Antibody substitutions against a Streptomyces acyl carrier protein

The target is an acyl carrier protein from Streptomyces: MSEHSESYDTVVSVLVGKFQFVRDDLSPEVTVEEVGLDSLGRAEFALCLRQETGVAQDEDGLTGESTLADVARALAS

The starting antibody Fv, numbered sequentially along each chain, is: VH: QVQLQESGPGLVAPSQSLSITCTVSGFSLTSYAVNWVRQPPGKGLEWLGMIFIPGETEYNSALKSRLSISKDNSKSQVFLKMNSLHTDDTARYYCARQQFAALAYWGQGTTVTVSS VL: DIVLTQSPASLSASVGETVTITCRASGNINDFLAWYQQKQGKSPQLLVYYASNLYDGVPSRFSGSGSGTQYSLKINSLQPDDFGSYYCQHSFLGSTFGGGTKLEIK

Computed backbone of the complex, before any changes:
């Protein structure tokens, strides 16, 4: 399994498990805003990702326009 | 399939250092954090610490002065070192992959006995 | 450091009964709580993550609930296979395990 697929699984796991989004509504091409996260939700999402991975998201690095694939790519080191 | 396997010394004398290697397969250390947990015979689970994707670590505060966790991403290995061993450090030592803010995949563990 | 107080320390119950194990945190852990089952001689197995999500393959008679500082694991209709030890774990700003609950089936 590629690093991108593994990191994407992490993104989906947080969105489904912590934020209760529906897995079938998520795809790599959907943006964070389209999923339904506002600025406060994006801050909480960034915190959950950091708690999971240790990878910090910059204040401007995770925007509503970021796709789930973009977020996943940023998690792999 | 995801696998983790611990390899350690078995028997170690008090005051010496413990080194355990966790070899992983089926996933990349650039994508998942790894935790260390121990269990003394007949007792509960004790979290020791973890290493995150970028290489930063967190440790059990009671043991922090004696612990060091590191990894080699290219070899798919995570390392635990514990200094100044006591007989109370006798335990089964596990590594586990983090997912869901939890430990979904565990190694089988390796027993370390600290005895004179 | 956040301390998890798990109760009871031991529990005996009959097949078919419903049991509840509790885990109390000394501070808010924001649902970063997991439950594990450990059978004798085996590695722990994840049952529940993020307080209430059932891990894949875990029977639906297991359920997690709670929020803030109070969390529970409920096992409906106990089966002989449920014998073993249970642990809670938080992963909010570091990590700690609860002291464990030994479940003995009568």

All structures and binding outcomes here come from computation, and none has been measured.

Problem: In round 1, what does heavy Ser31Arg in CDR-H1 do?

Solution: It is predicted to impair binding. Arginine still packs against target Glu6 but trades serine's hydrogen bond there for one to the Glu3 backbone. Heavy Ser28 and Thr30 also lose their bonds to these glutamates. A positive charge might seem suited to this acidic patch, but the long side chain probably disrupts the bonding of its small neighbors.

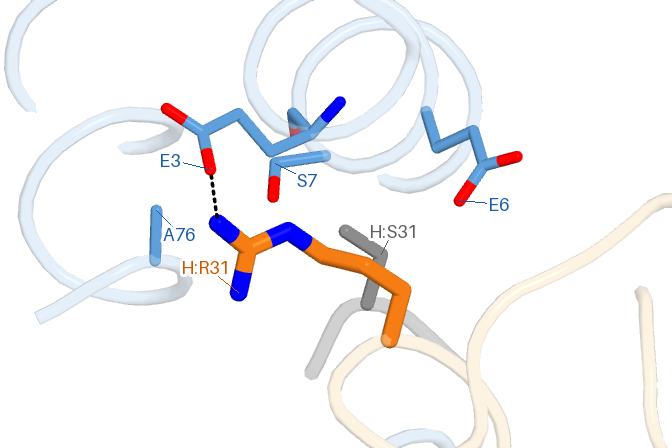
Heavy Ser31Arg near target Glu3 and Glu6, with the old side chain gray, the new one orange and target residues blue. Here and below, any dashes link polar atoms that lie close in one sampled model; the discussion ignores those that don't recur across predictions.

Problem: How does heavy Ala101Lys in CDR-H3 fare in round 2?

Solution: The calculation disfavors it. Lysine keeps alanine's backbone hydrogen bond to target Glu52, packs against Gln51 and Glu52, and bonds to the Gln51 backbone. However, heavy Gln98 and light Phe32 lose their contacts with Gln51, and heavy Ser28 its bond to Glu6. Lysine appears to displace existing partners without gaining a salt bridge for its charge.

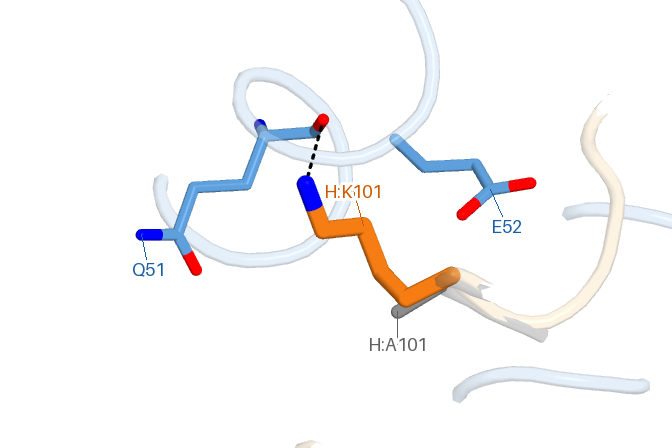
Heavy Ala101Lys beside target Gln51 and Glu52.

Problem: Round 3 tries heavy Phe52Arg in CDR-H2. What follows?

Solution: It is predicted to be harmful. Arginine lies against target Thr53 and Gly54, as phenylalanine does, and heavy Glu56 gains a salt bridge to target Arg50. The contacts alone do not explain the decline, though a flat, nonpolar ring may cover this helix end better than a flexible, charged chain.

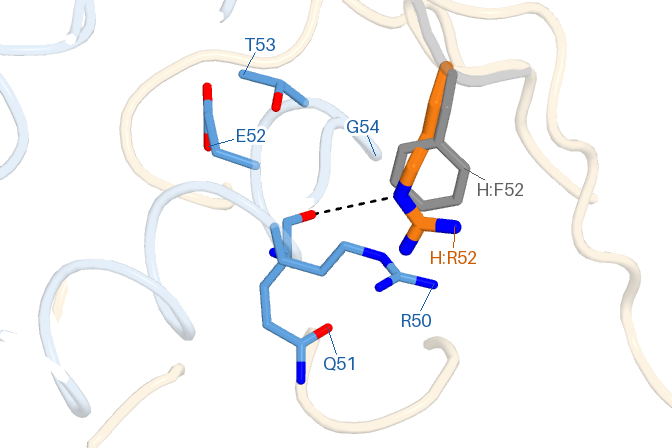
Heavy Phe52Arg with target residues Arg50 through Gly54.

Problem: What about heavy Phe52Ser in round 4?

Solution: This is predicted to be severely damaging, and no reliable bound structure emerges. Serine is presumably too small to replace the ring's packing on target Thr53 and Gly54. Together with the arginine result, this suggests that both bulk and nonpolar character matter here.

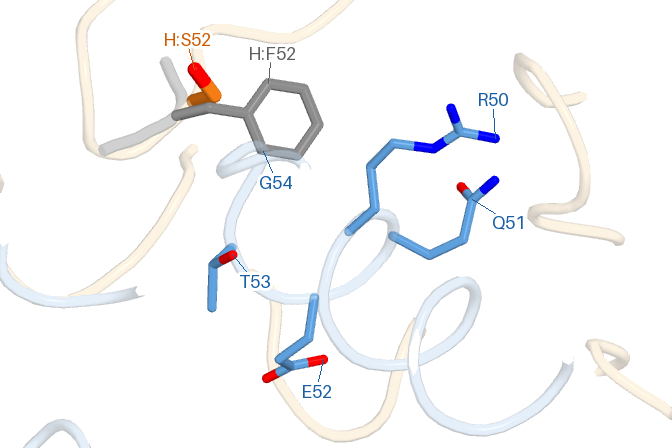
Heavy Phe52Ser with target residues Arg50 through Gly54.

Problem: Does light Tyr50Asp in CDR-L2 change anything in round 5?

Solution: It is predicted to be neutral. Tyrosine rests against target Gly17 and Lys18, whereas aspartate touches only Lys18 and forms a salt bridge with it. The charge pairing may just offset the lost packing. The starting design remains the current lead.

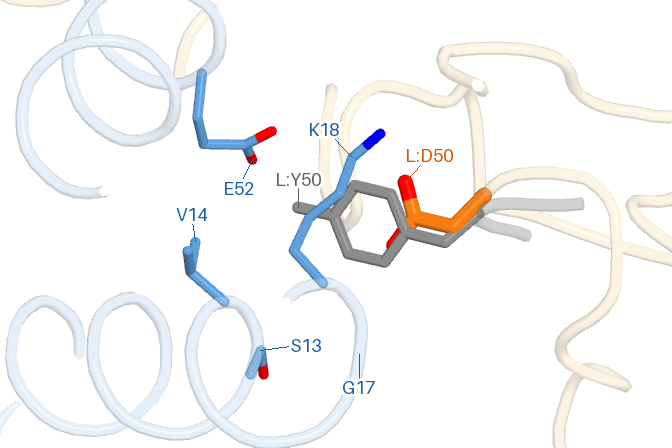
Light Tyr50Asp near target Gly17 and Lys18.

Problem: What is the effect of heavy Phe27Val in CDR-H1 in round 6?

Solution: It is predicted to be harmless, with no gain to carry forward. Phenylalanine only grazes target Glu6, while valine packs against it, and light Phe32 picks up target Cys48. A little nonpolar contact with a charged residue apparently adds little.

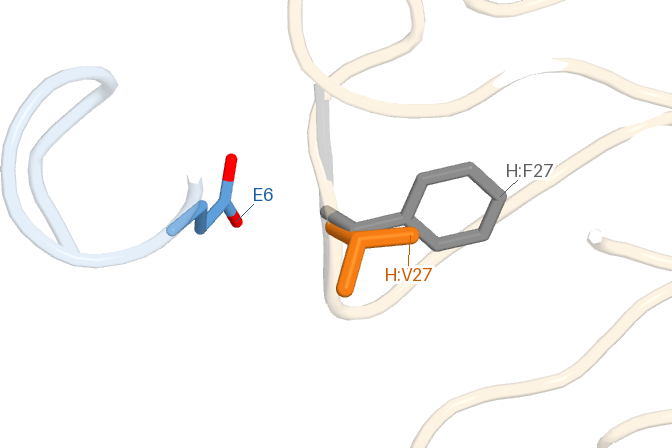
Heavy Phe27Val beside target Glu6.

Problem: Round 7 brings heavy Tyr32Lys in CDR-H1. How does it compare?

Solution: The calculation rates it about level with the current lead. Tyrosine's packing on target Glu6 gives way to a hydrogen bond from lysine to Thr10. Light Phe32 shifts from target Lys18 to Cys48, and heavy Ile53 loses contact with target Val55. These gains and losses seem to cancel.

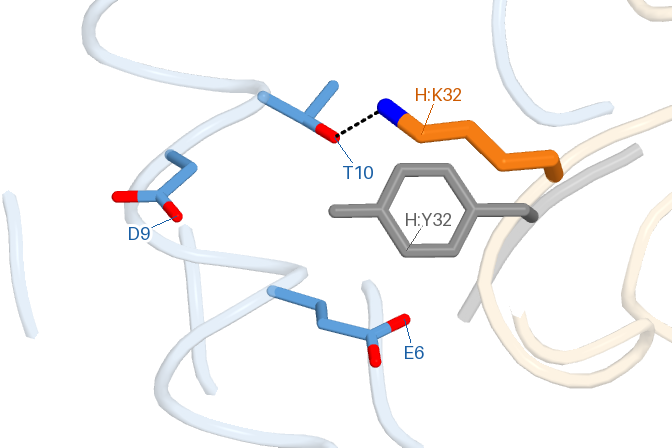
Heavy Tyr32Lys near target Glu6, Asp9 and Thr10.

Problem: What happens with heavy Ala101Leu in round 8?

Solution: It is predicted to improve binding and becomes the current lead. Leucine retains the backbone bond to target Glu52 and adds packing against Gln51 and Glu52. Lysine reaches the same residues, but uncharged leucine does so without costing its neighbors their contacts, which probably explains the difference. Light Phe32 also meets target Cys48, though that occurs in unimproved variants too.

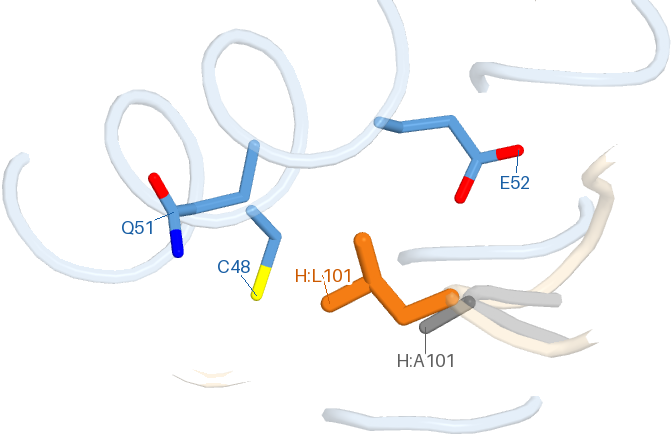
Heavy Ala101Leu with target Cys48, Gln51 and Glu52.

Problem: In round 9, how does heavy Ser28His in CDR-H1 perform?

Solution: It is predicted to be beneficial and joins Leu101 in the current lead. Before the substitution, serine touches and hydrogen-bonds to target Glu3. Histidine instead packs against Glu6 and bonds to it through both backbone and side chain. Its ring offers a packing surface and a hydrogen donor together, which plausibly suits a glutamate on a helix face.

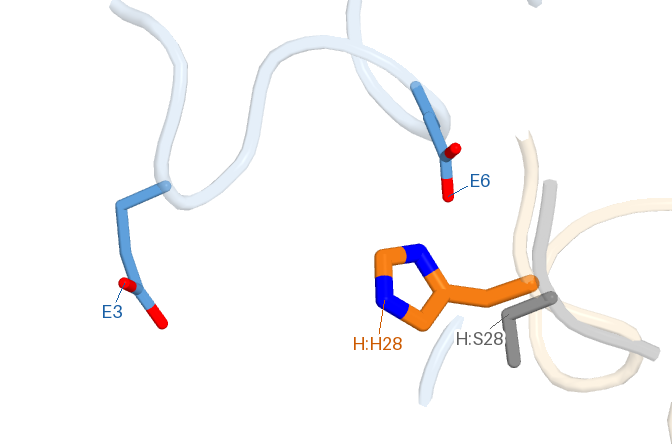
Heavy Ser28His near target Glu3 and Glu6.

Problem: Round 10 combines heavy Ile53Val/Phe100Asn, in CDR-H2 and CDR-H3, with light Phe32Asn in CDR-L1. What is the result?

Solution: The calculation favors the combination, and all three substitutions enter the current lead. Heavy Val53 preserves isoleucine's backbone pairing with target Thr53 and its packing on Thr53 and Val55. Heavy Asn100 keeps the packing on target Ser13 and the backbone bond to Glu52, and adds a hydrogen bond to Ser13. At light 32, packing on target Cys48 is replaced by a hydrogen bond to Lys18.

Meanwhile, heavy Gln98 loses its bond to target Gln51, and light Asn53 its packing on target Gly17. Small amides may match these polar sites better than aromatic rings, but no single substitution can take the credit.

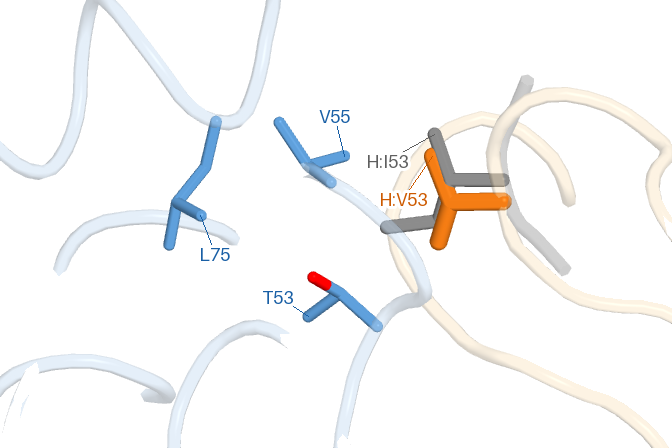
Heavy Ile53Val with target Thr53, Val55 and Leu75.

Problem: How does heavy Gln98Tyr in CDR-H3 fare in round 11?

Solution: It is predicted to be strongly deleterious, and the complex can no longer be modelled with confidence. Glutamine hydrogen-bonds to the backbone of target Glu52. A bulky, rigid tyrosine probably cannot reproduce that bond in the space available.

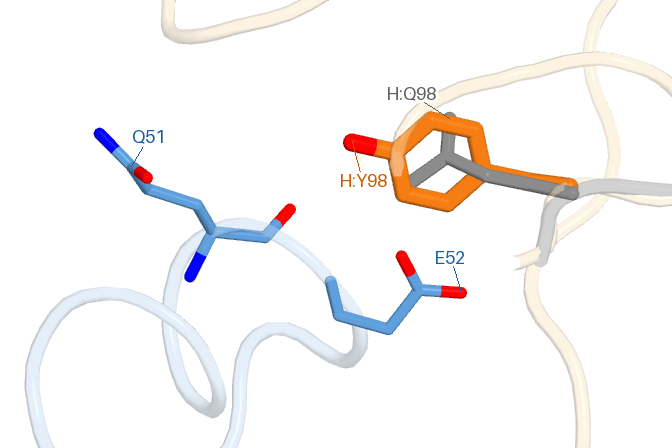
Heavy Gln98Tyr laid onto the earlier design's pose, beside target Gln51 and Glu52.

Problem: What does heavy Asn100Asp do in round 12?

Solution: It is predicted to be tolerated, leaving the current lead in place. Aspartate repeats asparagine's contacts with target Ser13 and Glu52, probably because it is similar in shape and also accepts hydrogen bonds. Light Leu93 gains packing on target Arg50 and Gln51, while heavy Gln99 loses its bond to target Asp9.

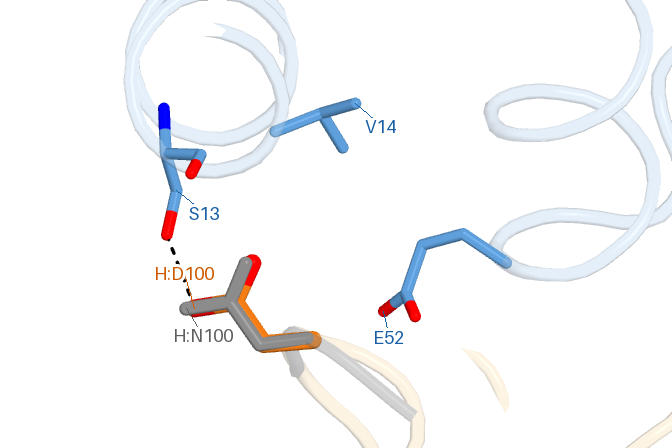
Heavy Asn100Asp with target Ser13, Val14 and Glu52.

Problem: Round 13 tests light Asp31Val in CDR-L1. Does it matter?

Solution: It is predicted to be neutral and is not kept. Aspartate only brushes target Lys18, whereas valine packs against it, and heavy Gln98 regains its bond to the target Gln51 backbone. The contacts do not show why this brings no benefit, though losing a negative charge near the lysine may offset it.

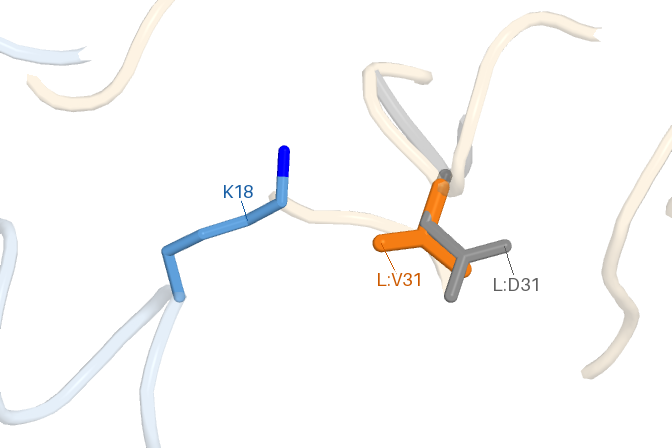
Light Asp31Val beside target Lys18.

Problem: What comes of heavy Ser31Ile/Tyr32Ile with light Tyr50Leu in round 14?

Solution: The set is predicted to impair binding greatly. Heavy Ile31 packs on target Glu3 and Glu6 but cannot make serine's hydrogen bond. Heavy Ile32 gives up tyrosine's packing on Glu6 and scarcely reaches target Thr10. Light Leu50 keeps the contacts with target Gly17 and Lys18. Elsewhere, heavy His28 loses its bond to target Met1, and heavy Gln99 its bonds to target Asp9 and Glu52. Nonpolar side chains probably suit the acidic patch poorly, but the blame cannot be assigned to one substitution.

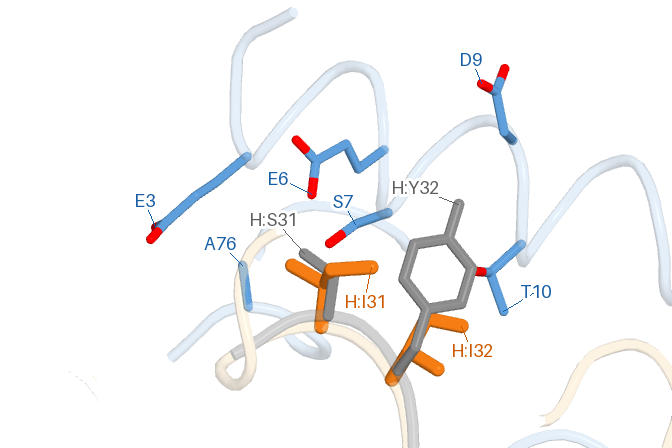
Heavy Ser31Ile/Tyr32Ile near target Glu3, Glu6 and Thr10.

Problem: In round 15, what is the effect of light Asn32Gln?

Solution: The calculation finds little difference, so asparagine stays. The longer amide hydrogen-bonds to target Gln51 instead of Lys18, and light Asn30 loses its backbone bond to Lys18. Either polar partner seems to serve.

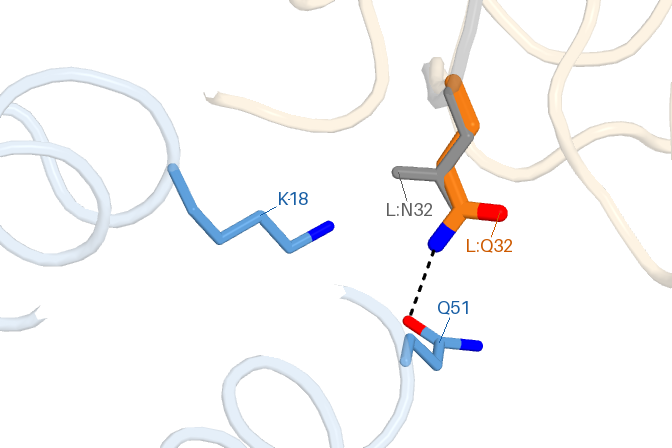
Light Asn32Gln with target Lys18 and Gln51.

Problem: How does heavy Gln98Arg perform in round 16?

Solution: It is predicted to be highly damaging, with no trustworthy bound arrangement. Arginine can donate hydrogen bonds, yet it evidently cannot stand in for glutamine at the target Glu52 backbone. Since tyrosine also fares badly, the site probably has little room for anything larger than glutamine.

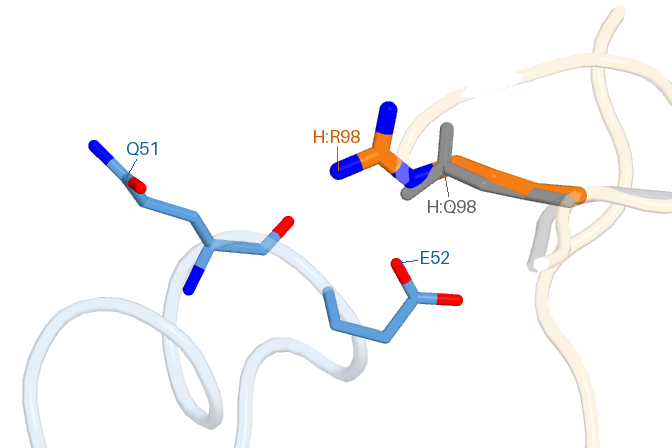
Heavy Gln98Arg laid onto the earlier design's pose, beside target Gln51 and Glu52.

The best design overall comes from round 10 and carries heavy Ser28His/Ile53Val/Phe100Asn/Ala101Leu with light Phe32Asn. Its interface is modelled confidently, and it is predicted to bind far better than the starting design.

Its sequence is: VH: QVQLQESGPGLVAPSQSLSITCTVSGFHLTSYAVNWVRQPPGKGLEWLGMIFVPGETEYNSALKSRLSISKDNSKSQVFLKMNSLHTDDTARYYCARQQNLALAYWGQGTTVTVSS VL: DIVLTQSPASLSASVGETVTITCRASGNINDNLAWYQQKQGKSPQLLVYYASNLYDGVPSRFSGSGSGTQYSLKINSLQPDDFGSYYCQHSFLGSTFGGGTKLEIK

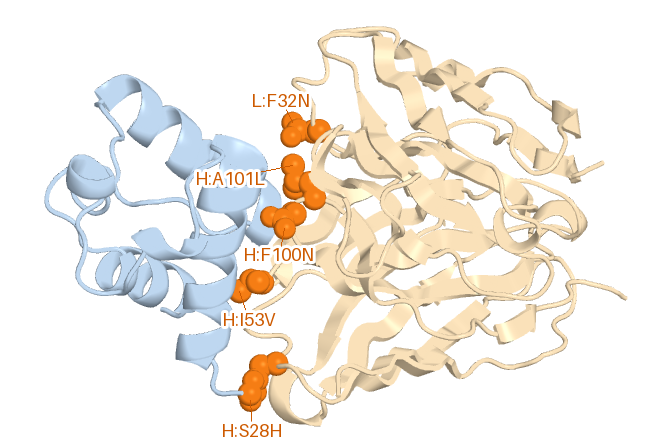
The whole final complex, with the target pale blue, the binder pale orange and side chains that differ from the start as orange spheres.

The predictions favor a binder that grips the helix end and loop from target Gln51 to Val55. Heavy Gln98 bonds to the Glu52 backbone, while the backbones of heavy 99 to 101 also bond to Glu52. Nonpolar side chains complete this region: leucine at heavy 101, phenylalanine at heavy 52, and valine or isoleucine at heavy 53.

Along the target's first helix, the predictions favor mostly polar partners. Heavy His28, Thr30 and Ser31 serve target Glu3 and Glu6, and asparagine or aspartate at heavy 100 serves Ser13. Around target Lys18 there is more freedom, with either amide at light 32 and tyrosine or aspartate at light 50.

The predictions argue against enlarging heavy Gln98, replacing heavy Phe52 with a small or charged residue, and making heavy 31, heavy 32 and light 50 aliphatic together. They also discourage adding positive charge merely because glutamates are near: none of the arginine or lysine substitutions tried is predicted to improve binding.